Interviewer: What stands out at this site on the archaeal coenzyme Q-binding protein COQ10 START domain-containing protein?

Designer: A loop tryptophan with two arginines beside it, near a helical stretch rich in leucine and phenylalanine. All structures and outcomes here are computed, not measured.

Interviewer: The target sequence is MTMIEKTFEIRASPEEIWSIIADRQGIPRLQPNVLEVEVDPPGLASVGQKFTFTYRVWRRKVKVFGEHVEVIPLKMLKSKQLPQGMFKGFEDTMKLEGFDHRTRVTTILNYQLGLGALGRFLGVLFVNRAIRKDAANYWRNVRRLAELQDDD

The starting binder is PSVEDLIEEFIEMARQNYNEEEAKEMIDNMLLSVKVMKKLGLSEELIQQLADMLIIFAYIESQ

In silico complex, binder last:
Amino acid sequence: MTMIEKTFEIRASPEEIWSIIADRQGIPRLQPNVLEVEVDPPGLASVGQKFTFTYRVWRRKVKVFGEHVEVIPLKMLKSKQLPQGMFKGFEDTMKLEGFDHRTRVTTILNYQLGLGALGRFLGVLFVNRAIRKDAANYWRNVRRLAELQDDD
Amino acid sequence: PSVEDLIEEFIEMARQNYNEEEAKEMIDNMLLSVKVMKKLGLSEELIQQLADMLIIFAYIESQ
Repeated sequence: MTMIEKTFEIRASPEEIWSIIADRQGIPRLQPNVLEVEVDPPGLASVGQKFTFTYRVWRRKVKVFGEHVEVIPLKMLKSKQLPQGMFKGFEDTMKLEGFDHRTRVTTILNYQLGLGALGRFLGVLFVNRAIRKDAANYWRNVRRLAELQDDD
Repeated sequence: PSVEDLIEEFIEMARQNYNEEEAKEMIDNMLLSVKVMKKLGLSEELIQQLADMLIIFAYIESQ
């Protein structure tokens, strides 16, 4: 099990950030490599809502299936992906703590590769760096959108 | 796709998305890794899964 944890601040309220991160169908506007997100039931993230992400990765389309397992509006969104390919587990936790005109964001990604000892040794650097890069791109776009909306 | 097909795809991806020096290093490492995995007796299917994963995640990292 590998954990990636980062904490940073966005100059926007938790309400503005939540309106972006809880709208999972809006993700393609934040991440160009995500073509589509389907959710069931429709609407903002809720406990038990199932999602399907369709990624474009170079010349491939990759579908990822998951479920939101904890949702505390304005404070926390936790999601788990179904085991797929070389991933035995992947969990994404987003926490918001608001103060004044800013929000402290803690993002925690936990994942496990099912490659055995040899595969973990050979592949882990690319997977870790790719996950960090994808998360950084996501939060950069969330920050940009939220901070533009908070100009008022 | 065969392991050889995936290696060719990885080479093309690396050359299009990384600079010349980085791509050369990545390609050399990929070829060596596949050679070692075959000598260790890993199944064709497992090598295919690893190569597929490397294409996906190396591309993501380049973006």

What do the binder changes Leu42Glu and Glu61Lys do?

Designer: Leu42 rests on the target's Leu118, while Glu61 touches its Ala130 and pairs with its Arg129. The score is essentially unchanged, so the start stays. Glu42 has no stable partner and Lys61 puts positive charge near Arg129, suggesting that neither the Leu118 contact nor the salt bridge is essential here.

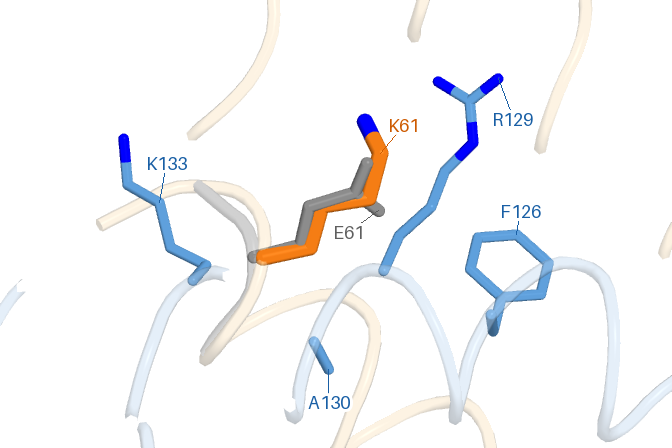
Glu61Lys near target Arg129 and Ala130, with the old side chain gray, the new orange and target residues blue. Only one of the repeated predictions is pictured each time, with dashes for its possible hydrogen bonds; some don't hold up in repeat predictions, and the text doesn't count them.

Interviewer: And Gln16Glu with Leu40Val?

Designer: Gln16 grazes target Trp58 and Arg59; Leu40 meets target Leu118. Predicted binding is similar, and neither change is kept. Glu16 stays peripheral, and the shorter Val40 loses Leu118 at no apparent cost.

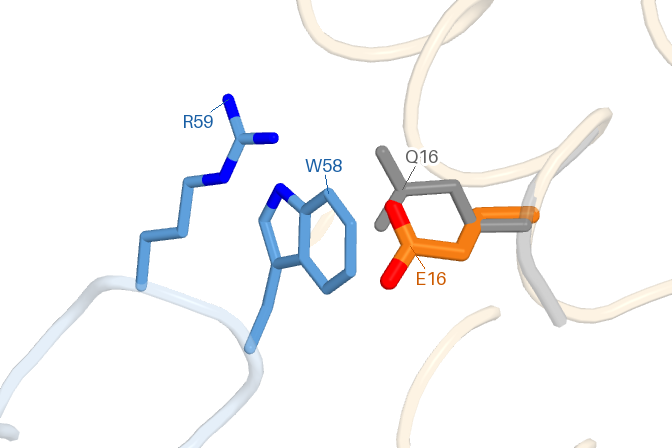
Gln16Glu beside target Trp58 and Arg59.

Interviewer: What about Ser2Thr and Gln49Phe?

Designer: Ser2 has no steady contact, and Gln49 only brushes target Met86. This candidate is far superior by the score and becomes the best design so far. Thr2 remains free, while Phe49 lies on target Gly85, whose lack of a side chain may let a ring approach closely. Binder Glu9, Phe10 and Asn29 also gain contacts, so the whole binder may settle differently. Neither change is isolated.

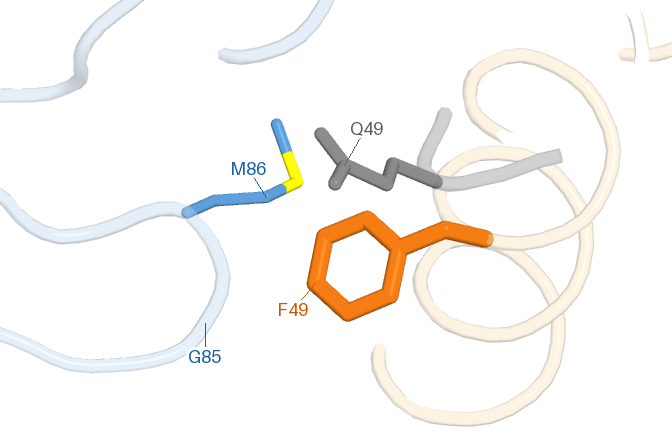
Gln49Phe by target Gly85 and Met86.

Interviewer: Building on that, Leu50Ile and Phe57Trp?

Designer: Leu50 touches the target's Met86 and Leu115; Phe57 nestles among its Met86, Phe87, Phe126, Val127 and Ala130. The pair is predicted to bind worse and is dropped. Both new residues lose Met86, and the larger ring may fit this hydrophobic hollow less well.

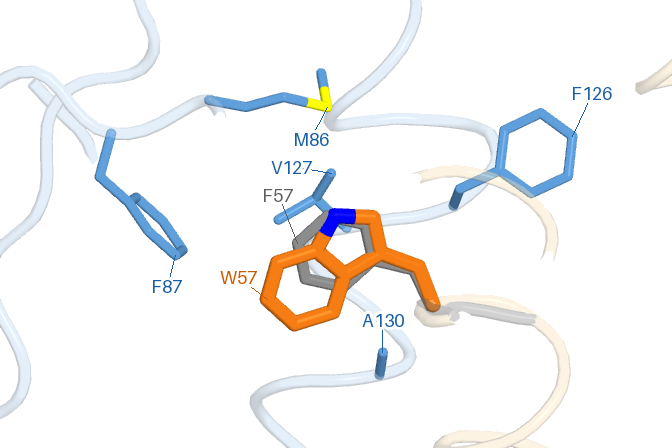
Phe57Trp among target Met86, Phe87, Phe126, Val127 and Ala130.

Interviewer: How do Leu6Met and Val36Ile fare?

Designer: Leu6 skims target Arg60, and Val36 sits against target Phe121. The result is far inferior by the score. Met6 still skims Arg60, Ile36 leaves Phe121, and binder Phe10 and Asn29 lose target Phe126. The helices may shift, though either change could be responsible.

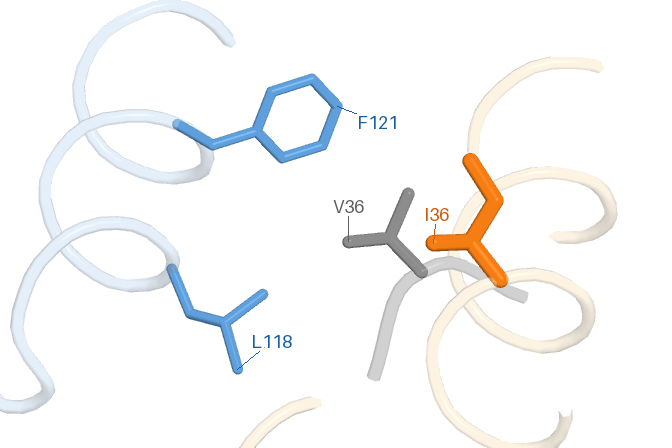
Val36Ile near target Leu118 and Phe121.

Interviewer: Asn17Asp with Phe57Leu?

Designer: Asn17 lies at the fringe of target Trp58, and Phe57 fills the hollow. Predicted binding is much worse. Asp17 stays marginal, while Leu57 keeps only target Val127 and Ala130, and binder helix 2 loses contacts too. Leucine probably cannot span the space the ring covers.

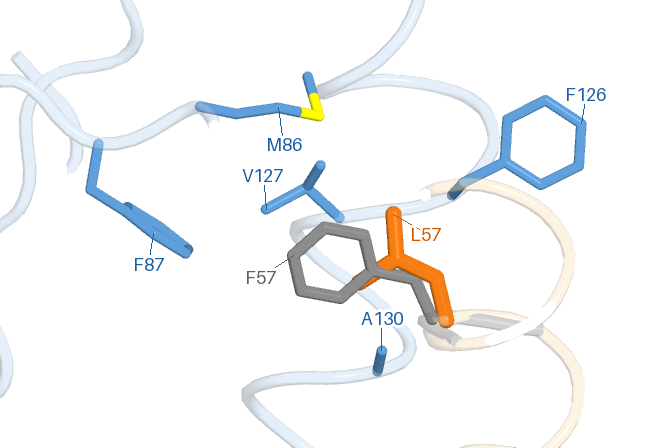
Phe57Leu among target Met86, Phe87, Phe126, Val127 and Ala130.

Interviewer: Suppose the changes are Asn17Ala and Tyr59Leu?

Designer: Asn17 hardly reaches the target, whereas Tyr59 leans on its Val57 and Trp58. By the score, this is far inferior. The binder cannot be placed reliably, so new contacts are unknown. Losing an aromatic partner for the tryptophan is one plausible cause.

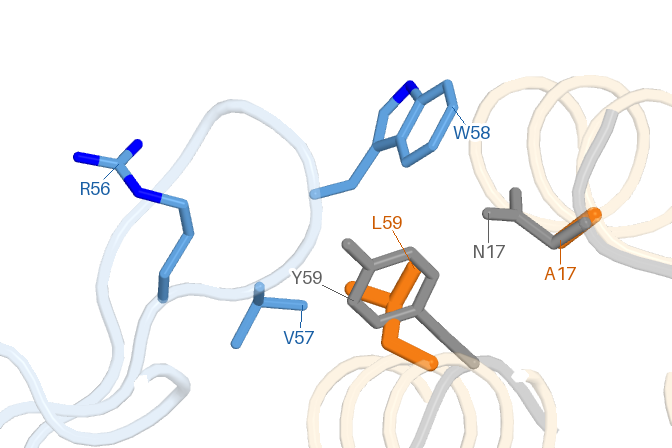
Tyr59Leu and Asn17Ala near target Val57 and Trp58.

Interviewer: What of Val36Ile paired with Met30Phe?

Designer: Val36 contacts target Phe121, and Met30 brushes target Phe126. The score hardly moves, so the best design so far stands. Phe30 remains peripheral and Ile36 keeps Phe121. Isoleucine can evidently fit, which casts suspicion on Leu6Met in the earlier pairing.

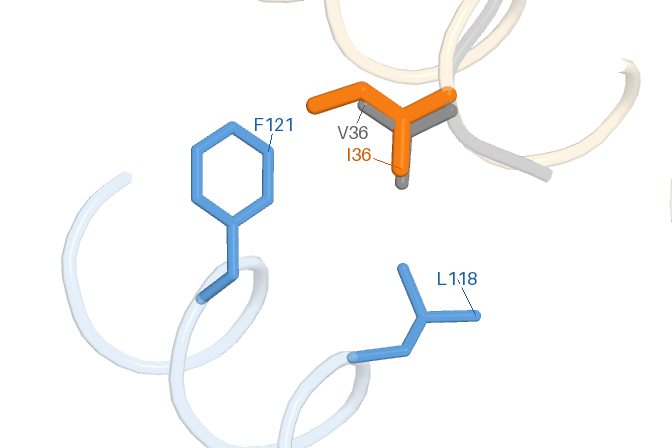
Val36Ile beside target Leu118 and Phe121.

Interviewer: And Glu9Asn with Asp52Asn?

Designer: Both acids form salt bridges with target Arg60, and Glu9 hydrogen-bonds to target Trp58. The candidate is predicted to bind far worse, with no dependable placement. Neutral amides cannot balance arginine's charge, which may deprive this loop of its anchor.

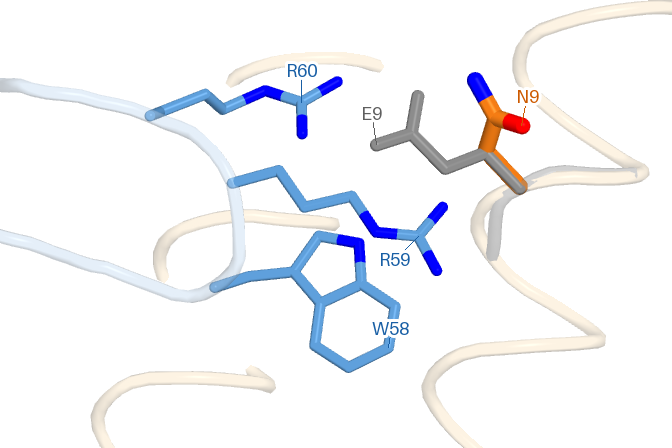
Glu9Asn overlaid on the earlier pose, near target Trp58, Arg59 and Arg60.

Interviewer: How about Leu50Phe and Tyr59Arg?

Designer: Leu50 lies against the target's Met86 and Leu115, and Tyr59 against its Val57 and Trp58. The score marks this as far inferior, and the binding geometry is uncertain. Phe50 might crowd its neighbors, while Arg59 in the binder trades a ring for positive charge beside an already positive loop.

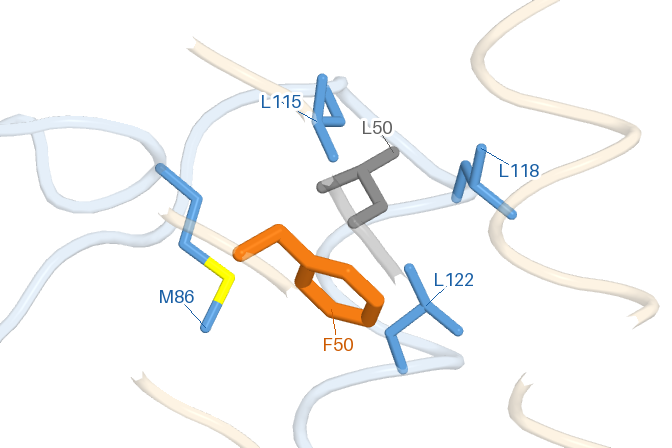
Leu50Phe near target Met86, Leu115, Leu118 and Leu122.

Interviewer: Glu9Phe and Glu61Tyr?

Designer: Glu9 engages the target's Trp58 and Arg60. Glu61 pairs with its Arg129 and makes a backbone hydrogen bond with its Lys133. Much worse binding is predicted, without a trustworthy arrangement. Since position 61 tolerates lysine earlier, losing Glu9 is the likelier cause, although tyrosine's bulk could contribute.

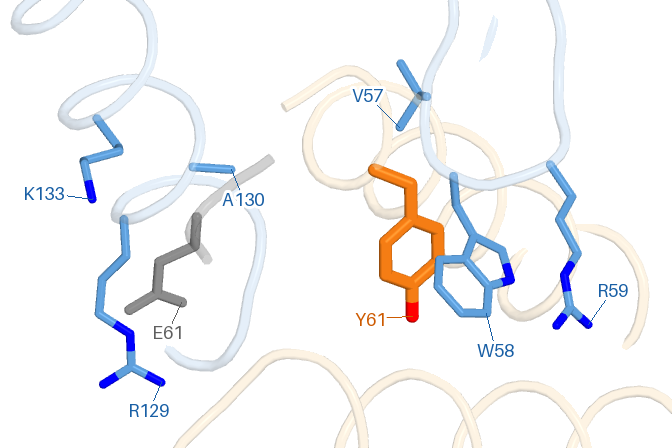
Glu61Tyr overlaid on the earlier pose, with target Arg129, Ala130 and Lys133.

Interviewer: What happens with Phe49Tyr and Ile56Lys?

Designer: Phe49 covers the target's Gly85; Ile56 meets its Val57, Arg60 and Val62. The candidate scores about level and is not adopted. Both replacements keep those partners, presumably because tyrosine retains the ring and lysine's hydrocarbon stem can substitute for isoleucine.

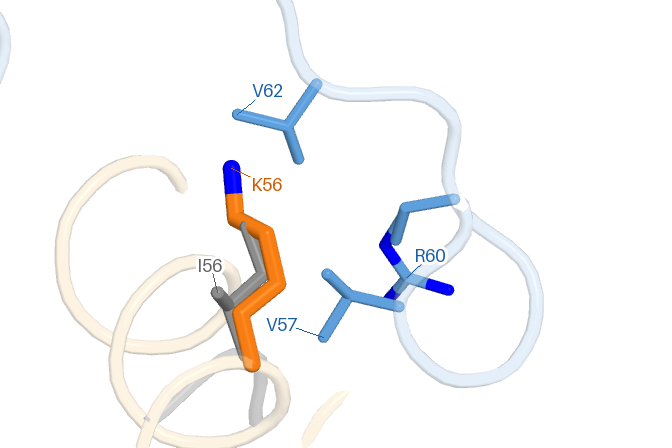
Ile56Lys against target Val57, Arg60 and Val62.

Interviewer: Then Met26Gln and Glu61Asp?

Designer: Met26 rests on target Phe126, and Glu61 contacts target Arg129, Ala130 and Lys133. This one is predicted to bind better, so both changes enter the best design so far. Gln26 exchanges hydrophobic contact for a hydrogen bond to Arg129, while Asp61 preserves the glutamate's interactions. Giving the arginine an amide partner alongside a shorter acid may help, but the contributions cannot be separated.

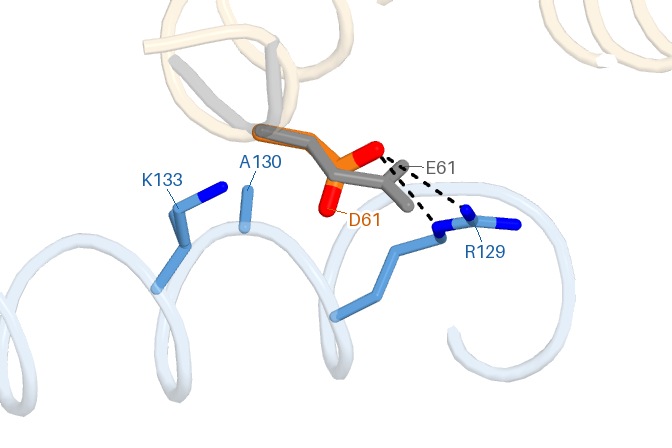
Glu61Asp by target Arg129, Ala130 and Lys133.

Interviewer: From there, Leu6Glu and Ile60Val?

Designer: Leu6 only grazes target Arg60; Ile60 touches target Ala130 and Asp134. The pair is far inferior by the score. Val60 keeps its partners, and Glu6 forms a salt bridge with Arg60, but binder Glu9 loses its bonds to Arg60 and Trp58 and turns to target Arg59. Binder Phe10 also leaves target Phe126. As with methionine, replacing Leu6 may unsettle helix 1.

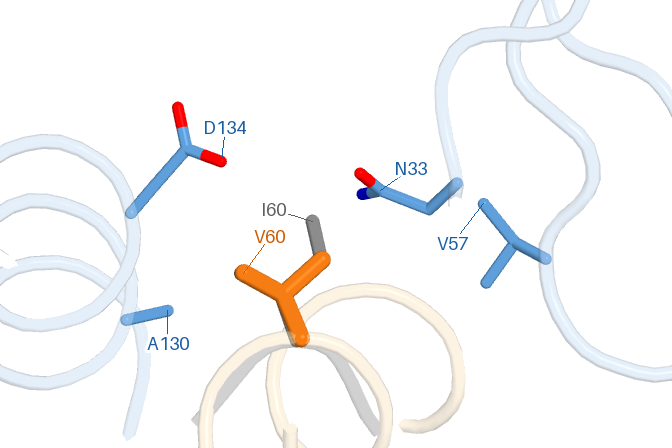
Ile60Val near target Val57, Ala130 and Asp134.

Interviewer: What do Leu50Val and Ile55Val do?

Designer: Leu50 now contacts the target's Met86, Leu115 and Leu122, and Ile55 its Arg60. Predicted binding is comparable, and the changes are left out. Val55 retains Arg60. Val50 largely withdraws, but binder Leu46 reaches Leu115, perhaps compensating.

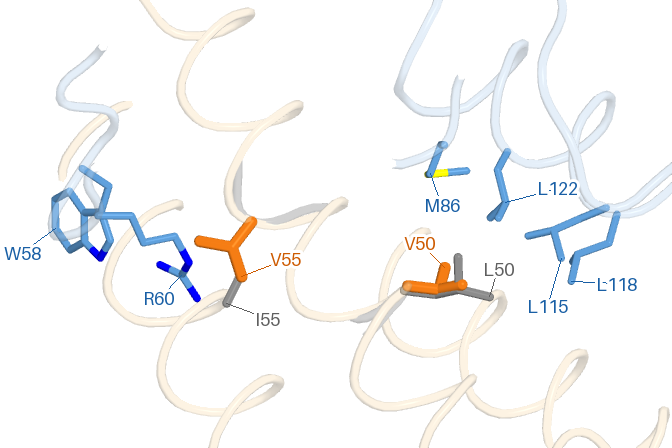
Leu50Val and Ile55Val with target Arg60, Met86, Leu115 and Leu122.

Interviewer: And Tyr59Pro with Gln63Glu?

Designer: Tyr59 packs against the target's Val57 and Trp58, while Gln63 brushes its Lys133 and Asn137. The prediction is for far worse binding, with no credible placement. Proline removes the ring and probably disrupts helix 3.

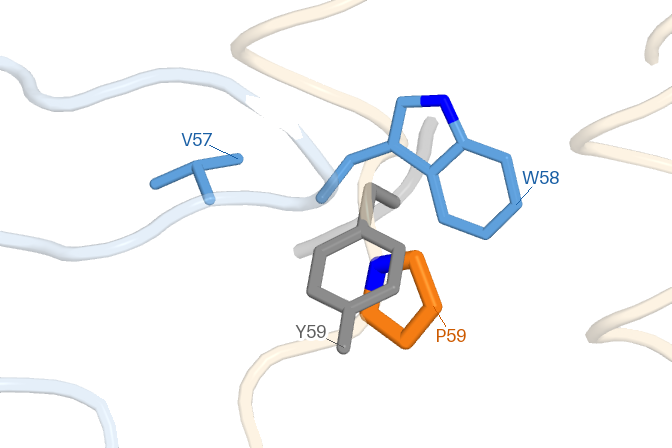
Tyr59Pro overlaid on the earlier pose, beside target Val57 and Trp58.

Interviewer: Which design comes out best overall?

Designer: The one carrying Ser2Thr, Met26Gln, Gln49Phe and Glu61Asp, which has a confidently modelled interface and is far superior to the start by the score. Its sequence is PTVEDLIEEFIEMARQNYNEEEAKEQIDNMLLSVKVMKKLGLSEELIQFLADMLIIFAYIDSQ

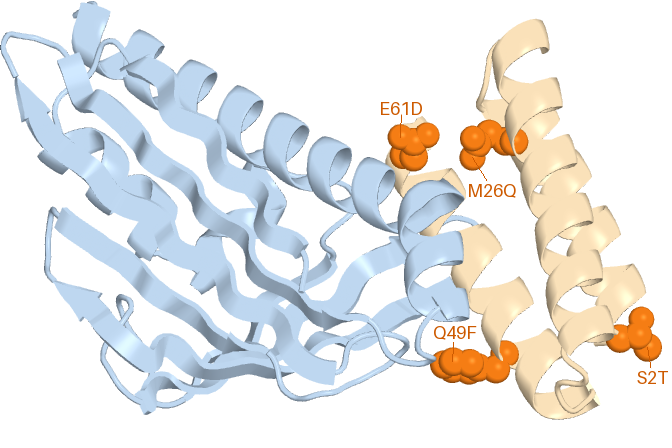
The final complex, target pale blue and binder pale orange, with side chains that differ from the start as orange spheres.

Interviewer: So what does this target want from a binder?

Designer: With the caveat that every change comes paired, the predictions favor phenylalanine at binder position 57, in the hollow around target Phe87 and Phe126, and an aromatic ring at 49 over target Gly85. At the target's Trp58 and Arg60, they favor the binder's Tyr59 and the acids Glu9 and Asp52. Target Arg129 appears well served by binder Gln26 together with Asp61. Binder positions 40, 42, 55 and 56 look more forgiving.

The predictions argue against resizing Phe57, replacing Tyr59, stripping the acids from target Arg60, or disturbing Leu6 despite its slight contact. A new salt bridge may be a poor trade when it displaces an existing network.